The target is an acetyltransferase family protein from Actinomycetes.

Target sequence: MSIPSNPEDGTGSGDVRTVELAEDERRYVLLIDGERVGTTAYVDHGAQRVFVHTEIDMNQSGKGLGSTLVSGALADVRARGLRVVAICPFTAAYLRGHREYDDIVDPVTPRLKADLREAHLL

Starting minibinder sequence: SSEELYEAGEKITIEFFDRFMDANKETMLEGFKELASKYSREELKEMRELLKEGGHFQSMLLKLFDMVIEEKENQ

Backbone model:
């Protein structure tokens, strides 16, 4: 499933960017011109999509890739009527700078972390 | 102590992503060097492993630690 991903923000990129949900892998994937350059992995806990791990190809840095990946993932979470929890510090940093998502953000709690560790998902 | 290094590592991680998430590679490296500058090579090595073990496992972050650790080894 492809998610429209190139949300114009004035960065001036000439490449084609796509954020795809790889649901079987429990991750969103950022592609530039068809090449995977980043991923953000999640686990679902009830209605919460919990973001646990993010990777960006550092050799592709300086192109707004982190923002593109996370914003695409968050748009999909909202479209699905889910909540977001940001265990991943990358996603947490994005959310601190983008308050438009506050209505769907749940806090990270010790209980949630404990549940995920017991299930071997962290 | 290991607790203090872990907490320092968390603080560095948070500040790094807050400031440099979308920066280019050169700026990311220089920003990380600044945040890490008061720690020795050995402290950064321990900090890296503590963060990895504690769930702050980010490929980009670990690579930045490794680059700075290697640079300090050559000094």
């Amino acid at each position: 499933m492809s998610i429209p991903s190139n949300p114009e923000d004035g960065t001036g990129s000439g490449d084609v960017r796509t954020v795809e949900l790889a649901e079987d892998e429990r991750r969103y994937v950022l592609l530039i011109d068809g090449e995977r350059v980043g991923t953000t992995a999640y686990v679902d806990h009830g209605a919460q999509r919990v973001f646990v791990h993010t990777e960006i190809d550092m050799n592709q840095s300086g192109k707004g890739l982190g923002s593109t990946l996370v914003s695409g993932a968050l748009a999909d979470v909202r479209a699905r009527g889910l909540r977001v929890v940001a265990i991943c510090p990358f996603t947490a940093a994005y959310l601190r700078g983008h308050r438009e998502y506050d209505d769907i953000v749940d806090p990270v709690t010790p209980r949630l972390k404990a549940d995920l560790r017991e299930a071997h998902l962290l | 102590s290991s607790e203090e290094l872990y907490e320092a590592g968390e603080k560095i991680t948070i500040e790094f992503f807050d400031r440099f998430m979308d920066a280019n590679k050169e700026t990311m490296l220089e920003g990380f060097k600044e945040l890490a500058s008061k720690y020795s090579r050995e402290e950064l090595k321990e900090m890296r492993e503590l963060l990895k073990e504690g769930g702050h496992f980010q490929s980009m972050l670990l690579k930045l630690f490794d680059m700075v650790i290697e640079e300090k080894e050559n000094q």

All structures here are models, and every effect on binding is predicted from them rather than measured.

The first round applies M21I/F57L to the starting design, the initial parent sequence. Binder M21, in a loop, rests against target F90, A93 and Y94, while F57, in another binder loop, lies against target H53 and hydrogen-bonds to it through the backbone. The binder bearing M21I/F57L is predicted to stick about as well as the parent sequence, which is retained. I21 keeps target F90 and Y94, and L57 only grazes target H53, suggesting that other hydrophobic residues can serve here.

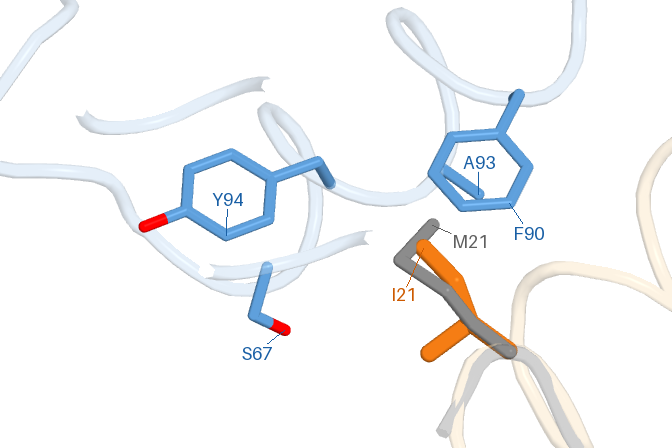
M21I beside target S67, F90, A93 and Y94, with the old side chain in gray, the new one in orange and target residues in blue. Here and below, any dashes link polar atoms that lie close in one sampled model; the description keeps to bonds found in a majority of the models.

The second round tests F17H/D22I/K25R. Binder F17, in helix 1, sits against target P89 and F90. The binder's loop residue D22 touches target G64 and hydrogen-bonds to S67 and the G66 and S67 backbone, while its K25, in helix 2, engages target M58, N59 and S61. In predicted binding, the variant is severely impaired. It has no reliable pose, so no single swap can be blamed, although losing an aromatic contact and the aspartate's hydrogen bonds could both be costly.

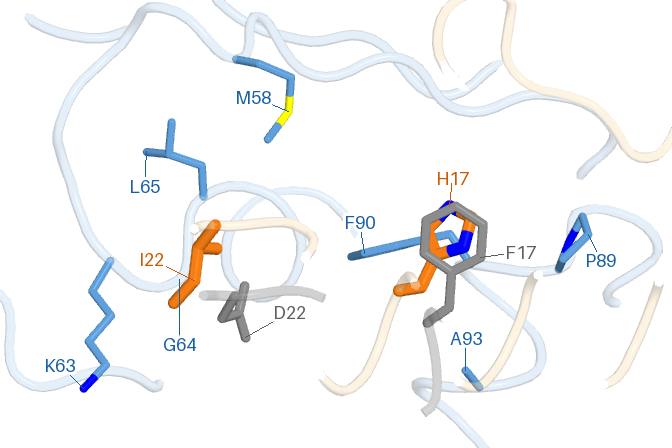
D22I and F17H with target M58, K63, G64, L65, P89, F90 and A93.

In I14W/M28Y/M60Y, three binder helices each receive an aromatic residue. Beforehand, I14 in helix 1 brushes target R96, M28 in helix 2 meets target S61, and M60 in helix 4 lies against target I56 and M58. What these swaps do is reduce predicted binding. The model cannot place the variant with confidence, so crowding by the larger side chains is only a conjecture.

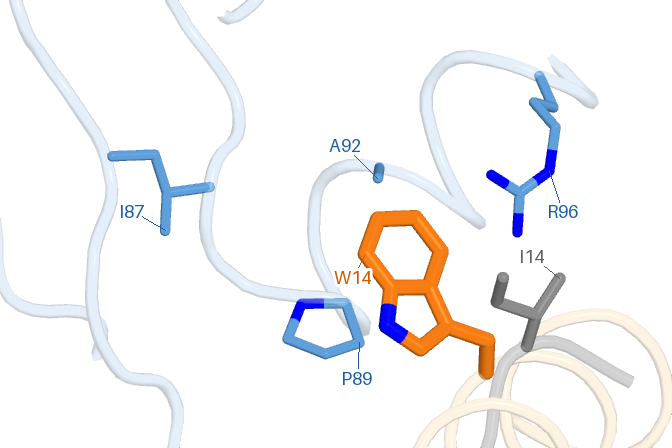
I14W with target I87, P89, A92 and R96.

The fourth round makes the single swap N24D, at a binder loop position in faint contact with target S61 and G62. The binder bearing N24D is expected to hold the target better than the parent sequence, and takes its place. D24 touches the same residues just as faintly, so the contacts do not explain the gain. Aspartate adds charge with little change in shape, and may influence the loop's conformation or electrostatics.

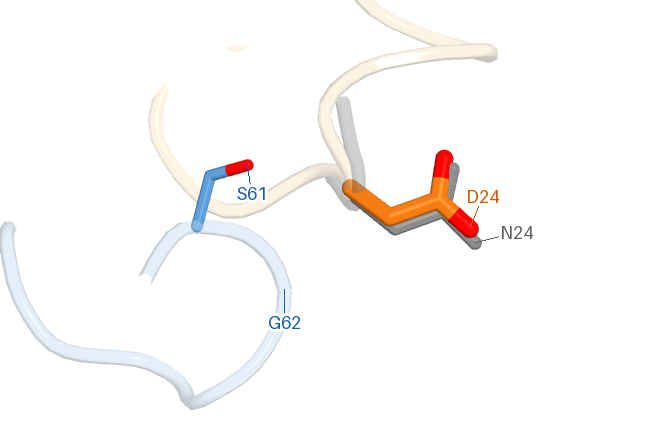
N24D near target S61 and G62.

Next, T13A shortens a residue of binder helix 1 that leans on target P89. Binding-wise, the T13A variant is predicted to be impaired, and it is set aside. A13 still reaches the proline, and binder S59 gains a backbone hydrogen bond to target E55, so the contacts offer no clear reason for the decline.

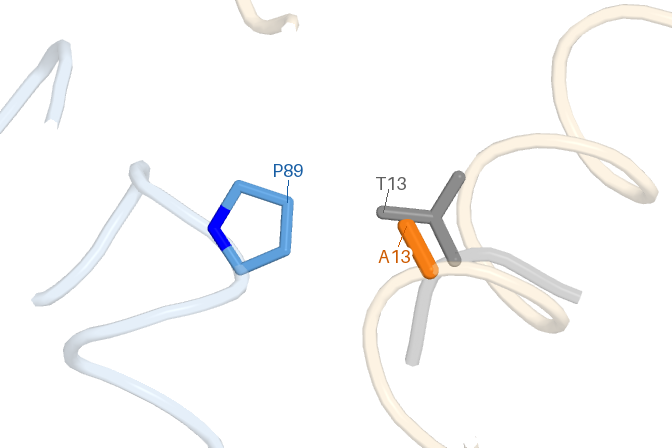
T13A beside target P89.

The sixth round combines D18E/S59D. Binder D18, in helix 1, forms a salt bridge with target R96, and binder S59, in helix 4, skims target E55. The pair essentially leaves computed binding as it was, and is not adopted. E18 keeps the bridge and reaches target A93, while binder I14 settles against target P89 and R96. D59 makes a backbone hydrogen bond to target E55 but brings like charges together, which may offset a benefit along helix 1.

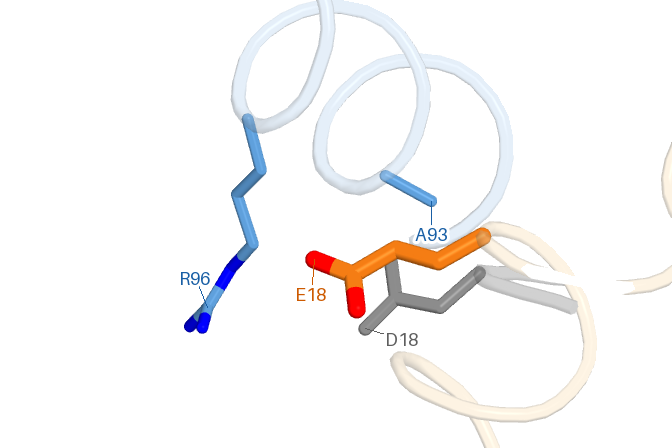
D18E with target A93 and R96.

F57S removes the ring from a binder loop residue that, in the current parent sequence, hardly contacts target H53. The binder bearing F57S is modelled as sticking about as well as the parent sequence, which stays. S57 is similarly peripheral, and binder S59 gains a backbone hydrogen bond to target E55. The ring appears to contribute little in this background.

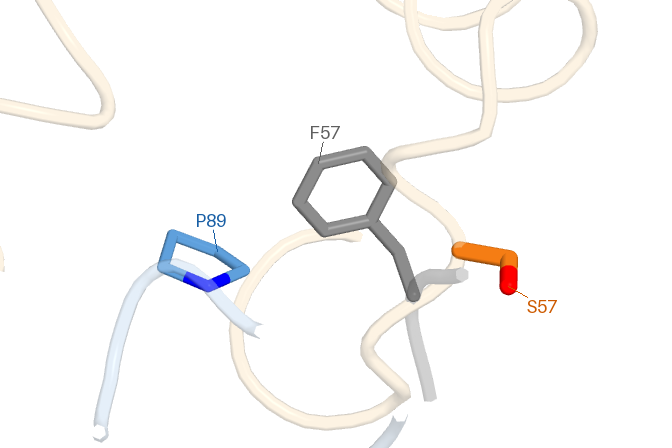
F57S with target P89.

The eighth round alters two binder loops with A23K/H56R. A23 shares a backbone-to-backbone hydrogen bond with target G62, and binder H56 rests on target L122. In predicted binding the variant is essentially unchanged, and neither swap is kept. K23 preserves the hydrogen bond, as is reasonable for an interaction that needs no side chain. R56 bonds to the backbone of target I87, binder M28 shifts from target S61 to M58, and binder M21 loses target G66, in what may be an even trade.

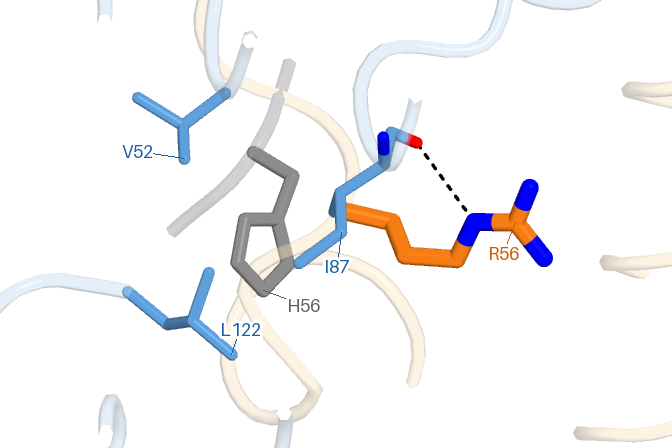
H56R among target V52, I87 and L122.

The swaps I12L/T13A/D18E all fall in binder helix 1, where I12 has no persistent partner, T13 touches target P89 and D18 pairs with target R96. Their joint effect is to boost predicted binding, and the variant becomes the parent sequence. L12 also lacks a steady contact, A13 stays on the proline, and E18 lies along the arginine while keeping the salt bridge. Binder I14 now meets target P89, A93 and R96. The helix may therefore seat more closely, but no swap can take sole credit, since T13A was unfavorable alone and D18E was neutral alongside S59D.

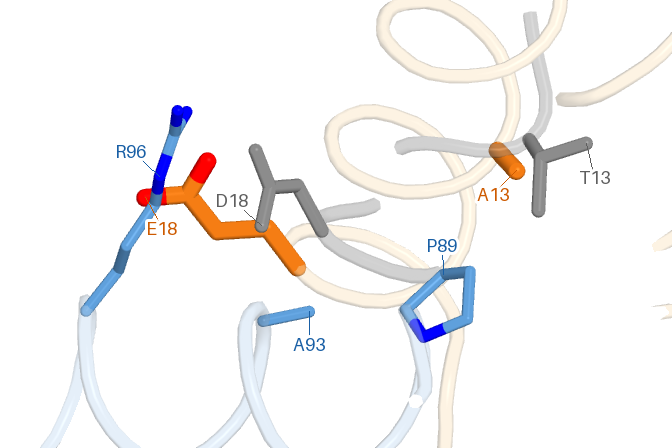
D18E and T13A with target P89, A93 and R96.

The tenth round introduces K11E/Q58S. Binder K11, in helix 1, makes no lasting contact, and the binder's loop residue Q58 lies against target T54. The binder bearing K11E/Q58S is predicted to stick far better than the parent sequence, and both swaps are carried forward. E11 forms a salt bridge with target R96, plausibly turning repulsion into attraction. S58 only brushes target H53, T54 and E55, but the surrounding loop changes its contacts. Binder G55 takes over from F57 the backbone hydrogen bond to target H53, binder H56 bonds to the backbone of target V52, and binder F57 meets target P89. The gain could come from the charge pair, the reseated loop or both.

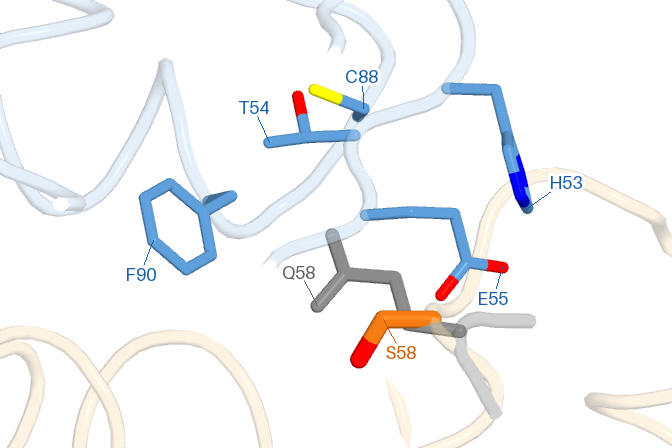
Q58S with target H53, T54, E55, C88 and F90.

The next round tests I14M/D24Y/G55Q. Binder I14 now nestles among target P89, A92, A93 and R96. In the binder's loops, D24 grazes target S61 and G62, and G55 bonds through its backbone to target H53. Binding-wise, the variant is predicted to be greatly impaired. No dependable pose emerges, leaving the cause open. The swaps remove a well-seated branched side chain, a previously favorable aspartate and a glycine whose flexibility the loop may need.

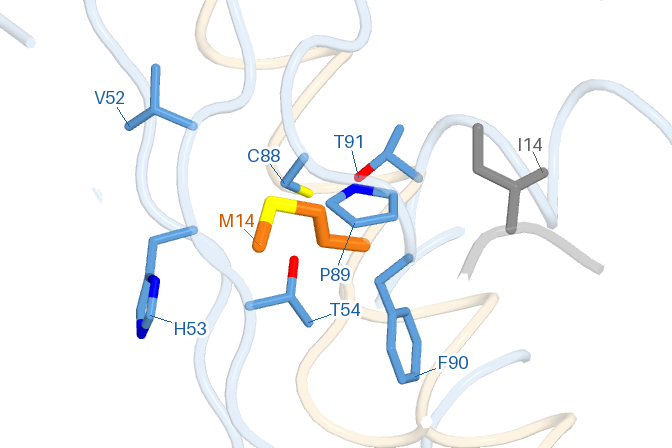
I14M, with the variant laid onto the pose of the parent sequence, near target V52, H53, T54, P89 and F90.

In I14D/H56V, the same isoleucine changes together with binder H56, which bonds to the backbone of target V52 and touches target I87 and L122. What the pair does is sharply reduce predicted binding. D14 forms a salt bridge and a backbone hydrogen bond with target R96, but binder E11 and E18 both lose that arginine. V56 moves to target P89, giving up the histidine's partners. New contacts elsewhere, including binder G54 with target R117, apparently cannot make up for these losses and for a charge placed on a largely nonpolar patch.

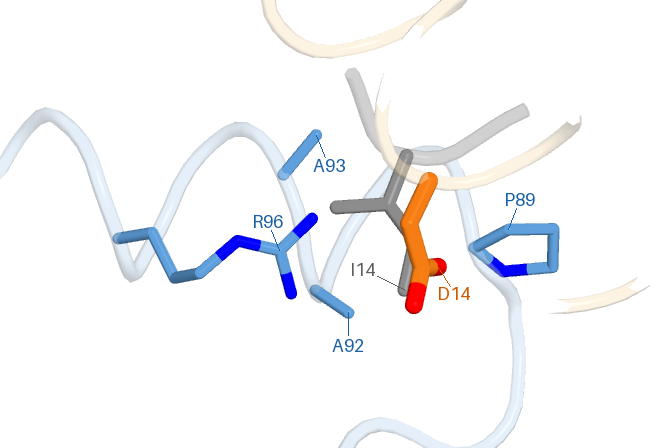
I14D among target P89, A92, A93 and R96.

The thirteenth round, A13F, enlarges the binder residue that sits against target P89. The binder bearing A13F is expected to hold the target far less well than the parent sequence. F13 still touches the proline and binder S58 gains contact with target E55, but binder G55, H56 and S59 lose hydrogen bonds to target H53, V52 and E55, respectively. The ring probably shifts the binder enough to disturb its fit along that target strand.

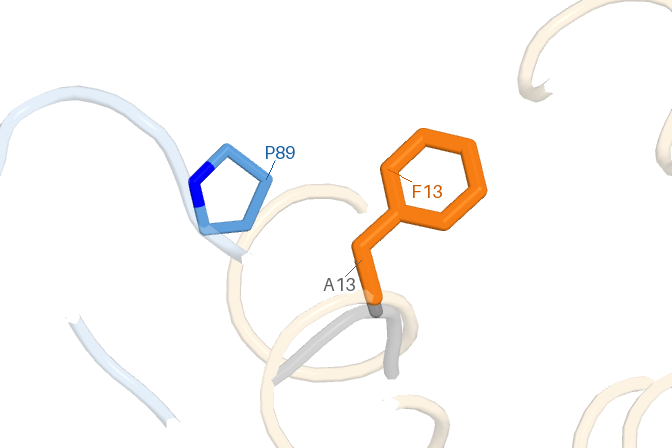
A13F beside target P89.

S58N changes the binder loop serine that lightly contacts target H53, T54 and E55. In computed binding, the S58N variant is impaired. N58 hydrogen-bonds to the backbone of target T54, and binder E10 pairs with target K113. However, binder G55 loses its bond to target H53, and binder E18 and L64 lose target A93 and M58, respectively. The G55 bond was also absent with glutamine at position 58, which suggests that a small residue lets this loop seat better.

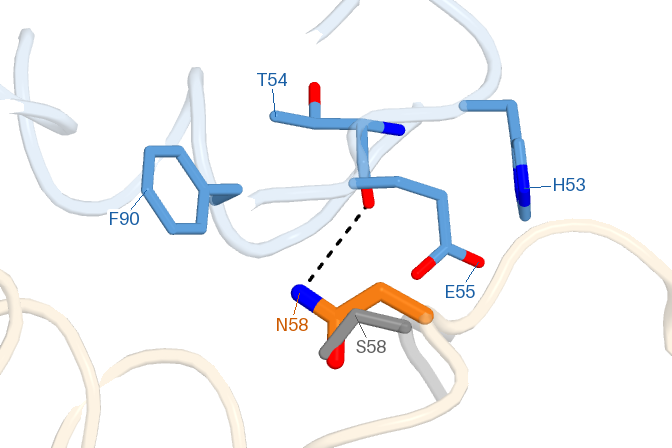
S58N with target H53, T54, E55 and F90.

The fifteenth round, E18Q, neutralizes a binder side chain that now rests on target A93 and R96 without a salt bridge. The swap basically leaves predicted binding as it was, and the parent sequence stands. Q18 makes the same contacts, implying that reach matters more than charge here, at least once binder E11 pairs with the arginine.

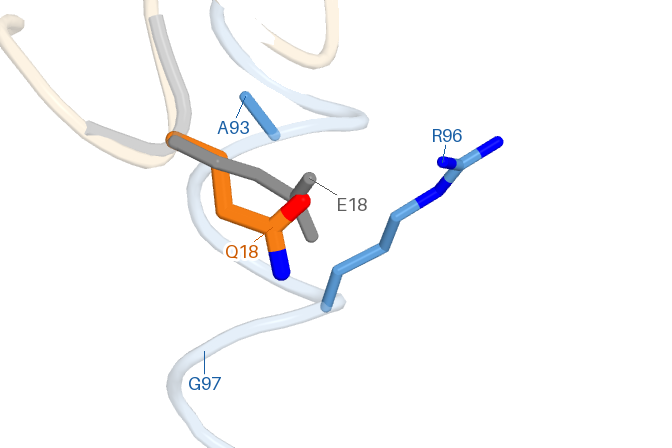
E18Q with target A93, R96 and G97.

G9A/E18D/S59T follows. Binder G9, in helix 1, has no regular partner, E18 lies on target A93 and R96, and binder S59 hydrogen-bonds to target E55 through both backbone and side chain. The binder bearing these swaps is predicted to stick far worse than the parent sequence. A9 gains no partner and T59 keeps the serine's bonds, but D18 scarcely reaches the target. Binder G55 and H56 lose their strand hydrogen bonds, binder F57 trades target P89 for H53, and binder E10 pairs with target K113. Shortening residue 18 is a plausible contributor, although this round does not isolate it.

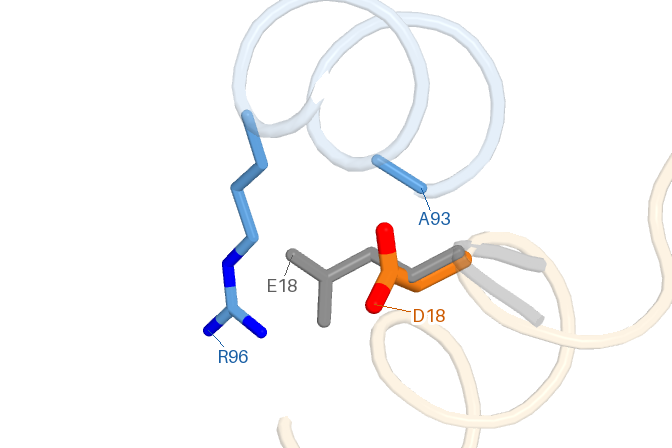
E18D with target A93 and R96.

The seventeenth round makes M67E in binder helix 4, where the methionine has no consistent contact with the target. Binding-wise, the M67E variant is modelled as about unchanged, and it is not retained. E67 likewise finds no partner, so the position probably lies outside the working interface.

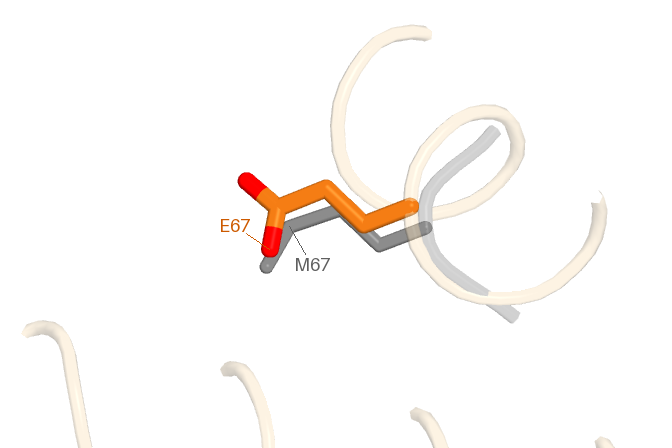
M67E, with no target residue close enough to be drawn.

F57W puts a larger ring at the binder loop position that now leans on target P89. What F57W does is greatly reduce predicted binding. W57 lies against target H53 instead and bonds to it through the backbone, while binder G55 loses that partner and binder E18 loses target A93. Since leucine and serine were tolerated in earlier backgrounds, excess bulk seems a likelier cause than a strict need for phenylalanine.

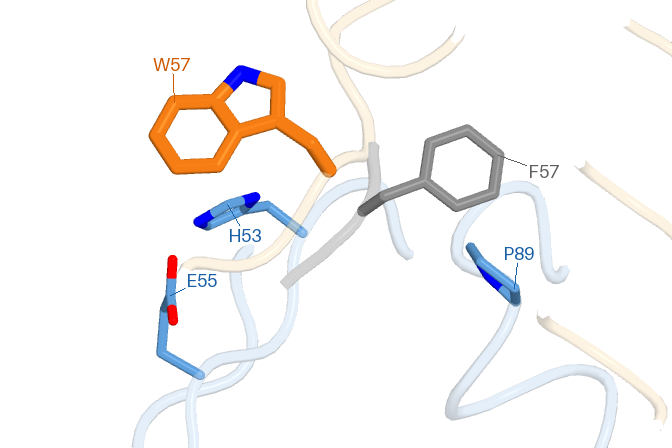
F57W with target H53, E55 and P89.

The nineteenth round, F17N, replaces the ring in binder helix 1 that spans target P89 and F90. The binder bearing F17N is expected to stick less well than the parent sequence. N17 retains only target F90, and binder L64 loses target M58. A small polar amide presumably covers this hydrophobic surface less effectively.

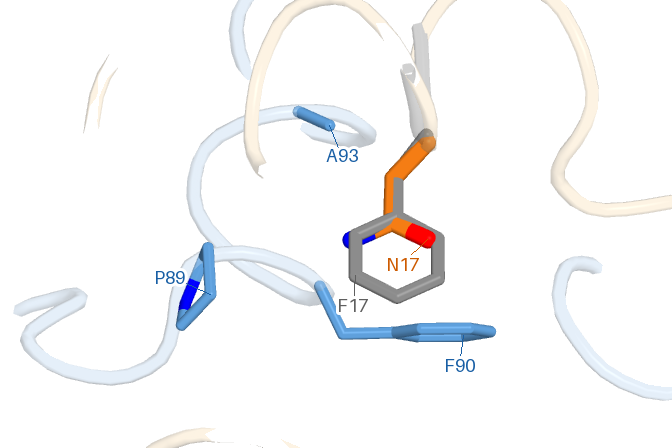
F17N with target P89, F90 and A93.

The best design overall comes from the tenth round, carries K11E/I12L/T13A/D18E/N24D/Q58S, and is predicted to bind far better than the starting design, with a confidently modelled interface.

Final sequence: SSEELYEAGEELAIEFFERFMDADKETMLEGFKELASKYSREELKEMRELLKEGGHFSSMLLKLFDMVIEEKENQ

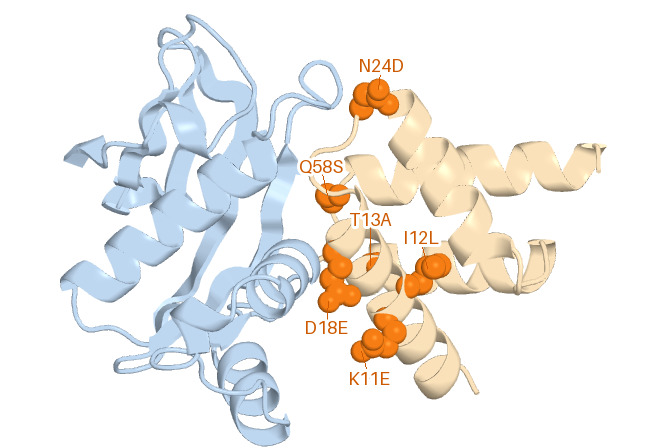
The whole final complex, with the target in pale blue, the binder in pale orange and side chains that differ from the start as orange spheres.

Taken together, the predictions favor a binder whose first helix covers the target surface around P89, F90 and A93 with hydrophobic residues, namely isoleucine at binder position 14 and phenylalanine at 17, beside a small residue at 13. Target R96 appears best served by glutamate at binder position 11, with glutamate or glutamine lying alongside from position 18. In the following binder loop, they favor a hydrophobic residue at 21 against target F90 and Y94, and aspartate at 24 for reasons the contacts do not reveal. The best design also keeps binder D22 bonded to target G66 and S67, and binder K25, M60 and L64 around target M58, although none of these was tested alone.

Along the target strand from V52 to E55, the predictions favor hydrogen bonds from binder G55, H56 and S59, with a small serine at 58. They argue against large rings at binder position 13, tryptophan at 57, and asparagine at 17 or 58, and more tentatively against aspartate at 14 or a return to it at 18. A new hydrogen bond or salt bridge is not expected to help if it displaces the contacts that seat the helix and loop together.